The surface this nanobody covers is a patch of strands and loops, mixing charged and hydrophobic side chains, on a PemK/MazF family toxin from Eubacteriales. All structures and outcomes here come from computer modelling, and none is measured.

Target sequence: MELHRYDIIEAELAYGTGSIQKKRRPYIIVSNEKGTANASIITVMPLTHIIKKQHLPVHGCLQAESETGLSMYSMILGEQPQTICKEEVIKKLGNVSDKKQRNNVNKVCFNTFFFGENIDWEEVLA

Starting nanobody: QVQLQESGGGLVQAGGSLRLSCTTSGLLSEYAVLSWFRQAPGEEREFVGAITLITGHTDYADSVKGRFTISRDNAKNTFYLQMNSLKTEDTAVYYCAASEDDYPVTLSNLDYWGQGTQVTVSS

Modelled complex:
Amino acid sequence: MELHRYDIIEAELAYGTGSIQKKRRPYIIVSNEKGTANASIITVMPLTHIIKKQHLPVHGCLQAESETGLSMYSMILGEQPQTICKEEVIKKLGNVSDKKQRNNVNKVCFNTFFFGENIDWEEVLA
Amino acid sequence: QVQLQESGGGLVQAGGSLRLSCTTSGLLSEYAVLSWFRQAPGEEREFVGAITLITGHTDYADSVKGRFTISRDNAKNTFYLQMNSLKTEDTAVYYCAASEDDYPVTLSNLDYWGQGTQVTVSS
Repeated sequence: MELHRYDIIEAELAYGTGSIQKKRRPYIIVSNEKGTANASIITVMPLTHIIKKQHLPVHGCLQAESETGLSMYSMILGEQPQTICKEEVIKKLGNVSDKKQRNNVNKVCFNTFFFGENIDWEEVLA
Repeated sequence: QVQLQESGGGLVQAGGSLRLSCTTSGLLSEYAVLSWFRQAPGEEREFVGAITLITGHTDYADSVKGRFTISRDNAKNTFYLQMNSLKTEDTAVYYCAASEDDYPVTLSNLDYWGQGTQVTVSS
């Protein structure tokens, strides 16, 4: 299965501490395109239909539409990134192809690690 | 244990309307999503629409948006699929389904399914 950044995928991951309760749910792939193409592991963020605290910087919403393959208006939980093996992906549901929605994904990713942080970006990007 | 039962299927002419009902028994979590799926002969089961228990928000597949409406009657533990402007392509077995989790529903993560009811749209 060929996987890309912004893919909406279904995976069955362990949920909760001390529990081996696997449940299939949608995730969005947020690892960069080169890493996603070349590595055996990818970074994903879970999706929820519970639209609470949608104004938090680590949250962003996605439309239910045929391109994403999402059944429901969904929120990205940016505070819960997970690293998984590509073999744990059950199905590719779709892809976030709309530029505005991709920007929302990118804002969530950026804010998850850097919101409110005092970063010397000139030095980091040099 | 939650059980779901569909009713209201039948034969209808194209352009017509039909209302399906799904009666639920047992307790559902506050995070529950009540949904309709359908399966045409030789096809995979596909999502039709969903309603959330807490807020009553609805989402629909693009193929039915604007023609189908989901509603609930909390007093009767029943939710409905109102199908208007029916097309022959809407011919399928219709299933109600429920999930008790906070994730968006997929074909693979529904906890409970009804038995299905046949809808046939003739030209």

Numbering runs sequentially along each chain, without an antibody scheme. Mutations are always in the binder, and each design is compared with the parent sequence, the best so far.

What happens when CDR3 takes D101E and V105F together? D101 forms a salt bridge with the target's K23 and a backbone hydrogen bond to its H49, while V105 contacts target S71 and M72. Predicted binding is greatly reduced, and the model finds no reliable placement for the binder. Either larger side chain may crowd the interface, but their effects cannot be separated.

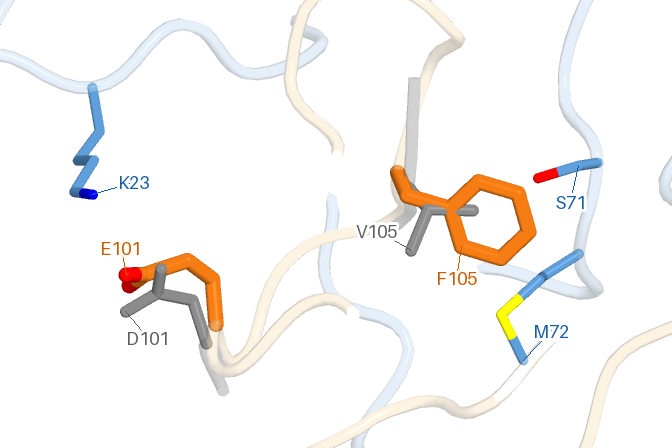
D101E and V105F near target K23, S71 and M72, with old side chains gray, new ones orange and target residues blue. The close-ups each come from a single predicted structure, whose polar contacts are dashed; only those that persist from model to model count as bonds in the text.

How does T52N fare in CDR2, where threonine only grazes the target's H49 and M72? The predicted effect is strongly negative. No dependable complex emerges, so contacts offer no explanation, though the compact, branched threonine may help shape the loop.

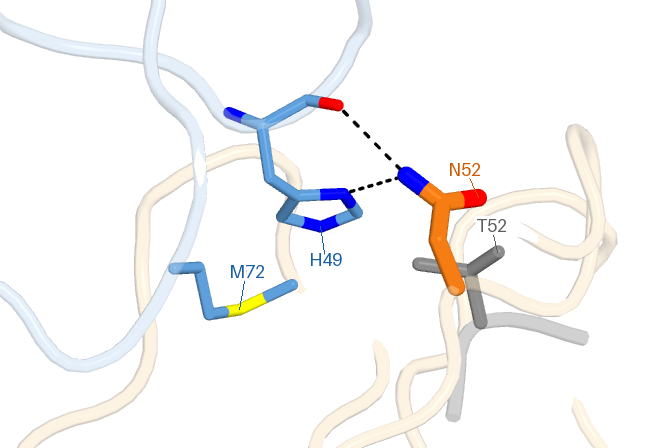
T52N beside target H49 and M72.

What about V33A in CDR1 with S108G in CDR3? V33 rests against the target's H49 and M72, and S108 hydrogen-bonds to its E10. Predicted binding is improved, and the pair enters the parent sequence. A33 keeps both partners, while G108 gives up the hydrogen bond, as does binder V105 with target S71. The binder's T52 now hydrogen-bonds to target H49, and its A50 meets target M72. Smaller side chains may allow closer seating, though neither mutation can be credited alone.

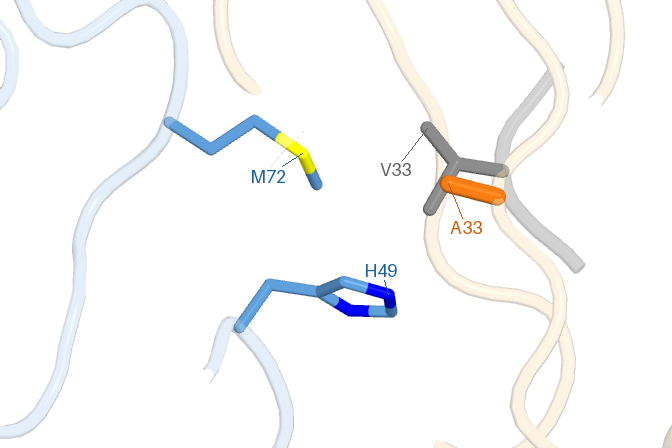
V33A with target H49 and M72.

What does Y31I do in CDR1? The tyrosine lies against the target's I50, and its backbone hydrogen-bonds to target H49. Predicted binding is sharply reduced. I31 makes no lasting contact, and binder A33, Y103 and P104 each lose a partner. Isoleucine branches close to the backbone, which might distort this loop.

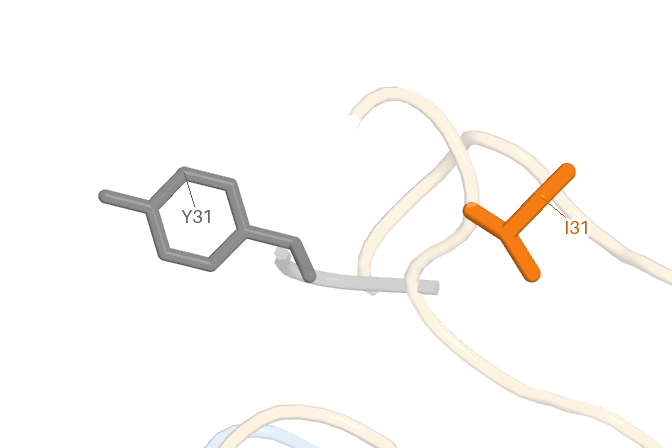
Y31I, with the old binder overlaid on the new pose and no target residue near enough to draw.

What follows from Y103A, which removes a CDR3 ring lying against the target's K23 and R25? The predicted effect is positive, and the mutation is kept. A103 still touches target R25, and the neighbouring binder D102 gains a salt bridge to that arginine and packing against target T48. Removing the ring probably lets the opposite charges meet.

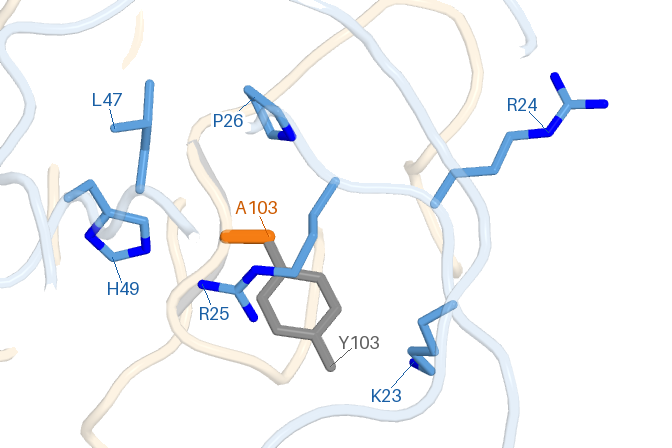
Y103A among target K23, R24, R25, P26, L47 and H49.

How do I54E in CDR2 and A103S in CDR3 work together? I54 brushes the target's I50 and K52, and A103 sits against its R25. Predicted binding is essentially unchanged, so the parent sequence stays. E54 forms a salt bridge with target K52, and S103 hydrogen-bonds to target R25. These bonds may only repay the cost of stripping water from polar groups.

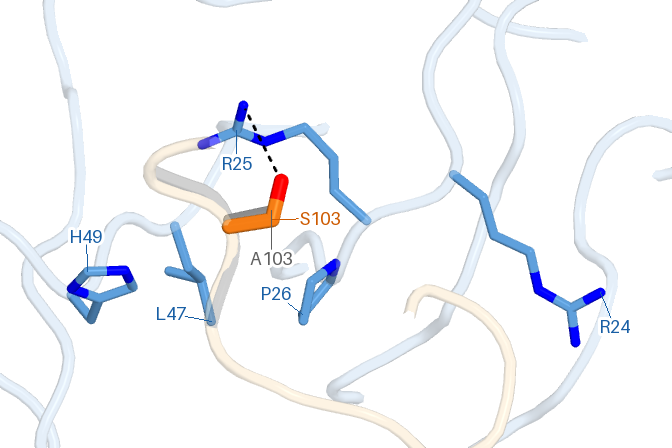
A103S near target R24, R25, P26, L47 and H49.

What comes of H57R in CDR2, where histidine scarcely reaches the target's Y73? Predicted binding is improved, and the arginine is carried forward. R57 packs against that tyrosine, plausibly because its long, flexible chain spans the gap and its flat, charged tip suits an aromatic ring.

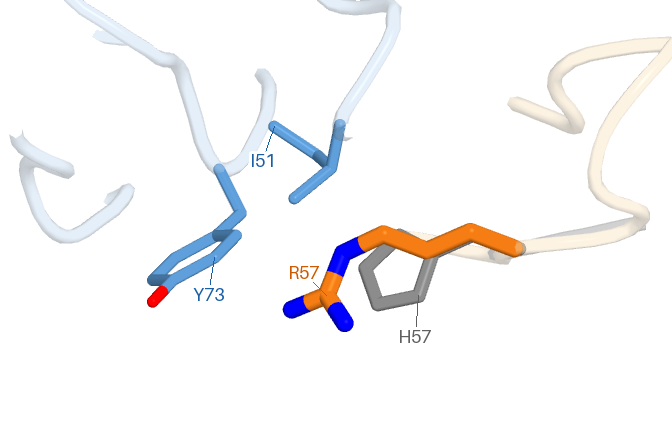
H57R with target I51 and Y73.

And N109R in CDR3? The asparagine hydrogen-bonds with the target's K23 and R24 and packs against the latter. The predicted effect is negative. R109 retains only the bond to the backbone of target R24, and other contacts go, including the salt bridge from binder D101 to target K23. A long positive side chain probably sits poorly beside this basic stretch.

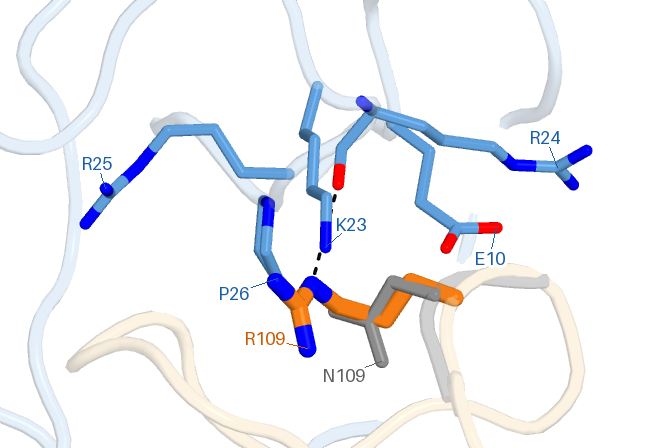
N109R near target E10, K23, R24, R25 and P26.

What if CDR2 receives I54W and D59V? In the current parent sequence, I54 leans on the target's K52, while D59 packs against target M72 and Y73 and hydrogen-bonds to the latter's backbone. Predicted binding is heavily reduced. W54 reaches target I50 as well as K52, but V59 keeps only target M72, and binder A33 and A50 lose their packing. The missing hydrogen bond or the bulky tryptophan could be responsible.

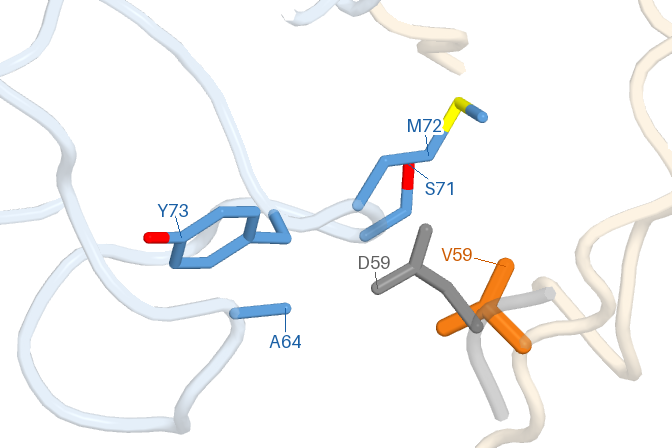
D59V with target A64, S71, M72 and Y73.

Where does A33G lead, taking away the methyl group that touches the target's H49 and M72? The predicted effect is neutral, and alanine stays. G33 only skims target H49, while binder T55 and D102 pick up target K52 and I50, respectively, perhaps offsetting the loss.

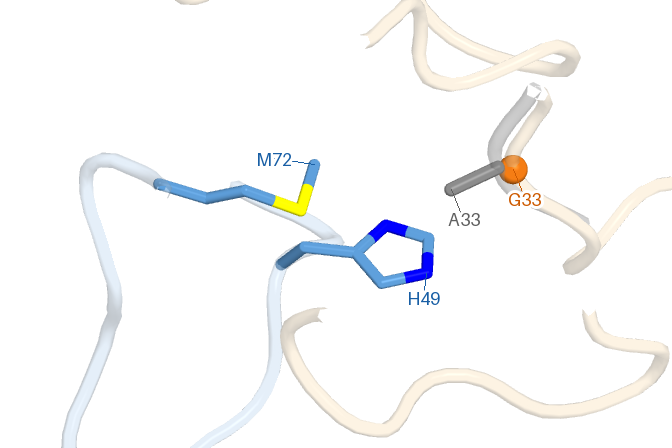
A33G beside target H49 and M72.

How does Y31F behave, removing the hydroxyl from the residue that contacts the target's H49 and I50? Predicted binding is about the same, and the mutation is not adopted. F31 holds no persistent contact, while binder T52 and D102 meet target I50. Since isoleucine loses the same contacts at position 31, their loss alone cannot explain its large penalty.

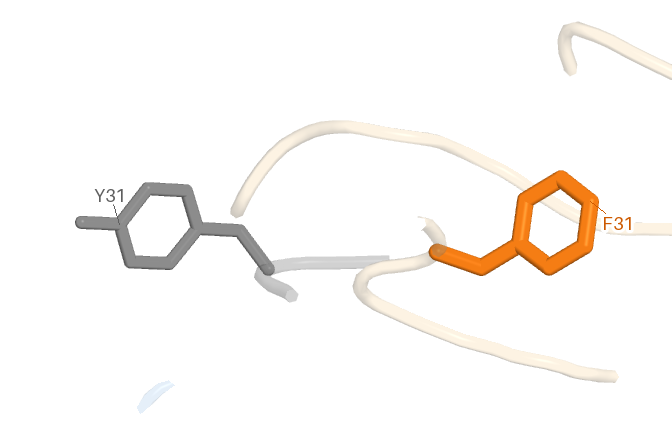
Y31F, with the old binder overlaid on the new pose and no target residue within drawing range.

What is the effect of A32E, at a CDR1 alanine in faint contact with the target's H49? Predicted binding is unchanged, as is the parent sequence. E32 only brushes target H49 and I50, and finds no salt bridge. Binder Y31 lets go of both, but binder T52 and D102 take up target I50, which may compensate.

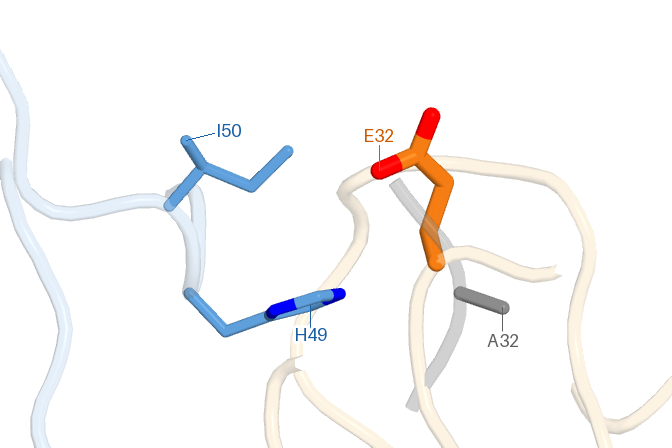
A32E near target H49 and I50.

What happens when E30R accompanies Y31F? E30 has no regular partner, whereas Y31 contacts the target's H49 and I50. The predicted effect is negligible, and neither is kept. Both new residues lack stable contacts. The result matches Y31F alone, suggesting that charge at position 30 matters little.

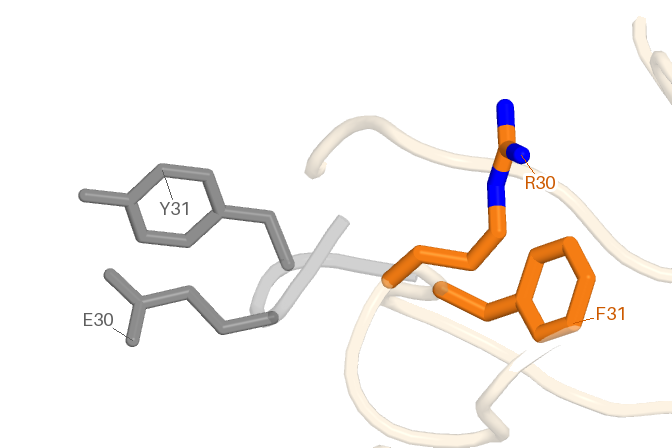
E30R and Y31F, with the old binder overlaid on the new pose and no target residue close enough to show.

What does R57F do, placing a ring where arginine packs against the target's Y73? Predicted binding is greatly reduced. F57 makes no sustained contact, and binder T52 loses its hydrogen bond to target H49. Like the original histidine, phenylalanine may lack arginine's reach and flexibility, so a second aromatic ring does not guarantee stacking.

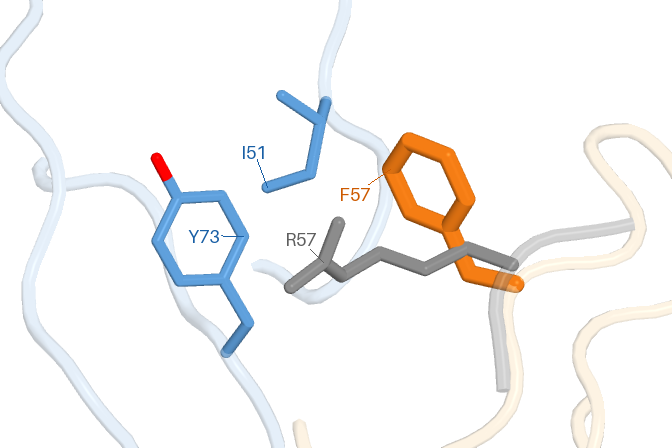
R57F with target I51 and Y73.

How about E100S, at a CDR3 glutamate with no consistent target contact? The predicted effect is neutral, leaving the parent sequence in place. S100 has no steady partner either. Binder Y31 and A33 shed contacts while D102 gains target I50, but the acid itself appears dispensable.

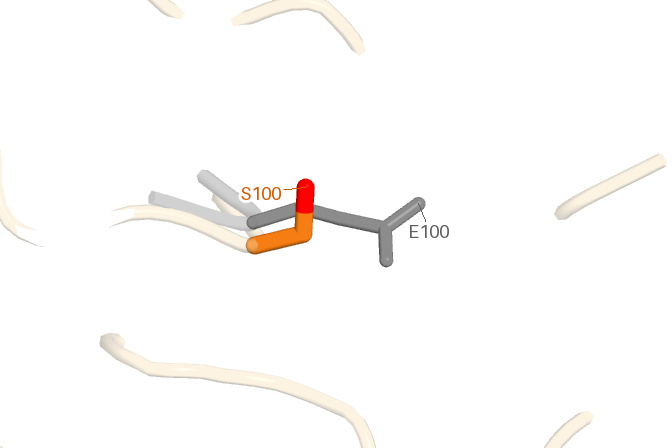
E100S, with no target residue near enough to draw.

What results from Y31P with G108L? Y31 contacts the target's H49 and I50, while G108 lightly touches its E10 and R24. Predicted binding is roughly unchanged, and the pair is set aside. P31 preserves the backbone hydrogen bond to target H49, and L108 packs against target E10. Unless the effects cancel, position 31 needs no aromatic ring and position 108 has room for bulk.

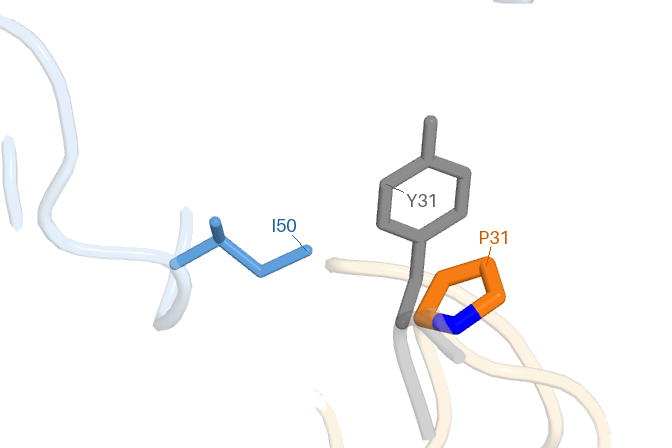
Y31P beside target I50.

The best design overall carries V33A, H57R, Y103A and S108G. Its predicted binding is greatly improved over the start, and its interface is modelled with confidence.

Final nanobody: QVQLQESGGGLVQAGGSLRLSCTTSGLLSEYAALSWFRQAPGEEREFVGAITLITGRTDYADSVKGRFTISRDNAKNTFYLQMNSLKTEDTAVYYCAASEDDAPVTLGNLDYWGQGTQVTVSS

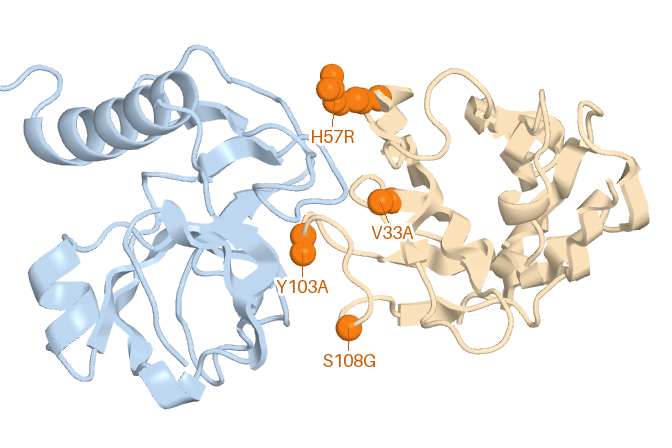
The whole final complex, with the target pale blue, the binder pale orange and side chains that differ from the start as orange spheres.

The predictions favor an acidic CDR3 facing this target's basic stretch: binder D101 and D111 pair with target K23, and D102 with target R25, helped by a small residue at binder position 103. Binder P104 supplies compact packing against target P26, L47, T48 and H49, while binder T106 and N109 hydrogen-bond to target E10 and R24, respectively. Around the target's H49 and M72, the favored arrangement is a small residue at binder position 33, threonine at 52 and valine at 105. The target's Y73 is best served by a long arginine at binder position 57, with D59 bonding to the tyrosine's backbone.

Binder positions 30, 32 and 100 appear tolerant, and position 31 accepts phenylalanine or proline. The predictions argue against isoleucine at 31, asparagine at 52, phenylalanine at 57 and arginine at 109, and against the pairs D101E with V105F and I54W with D59V.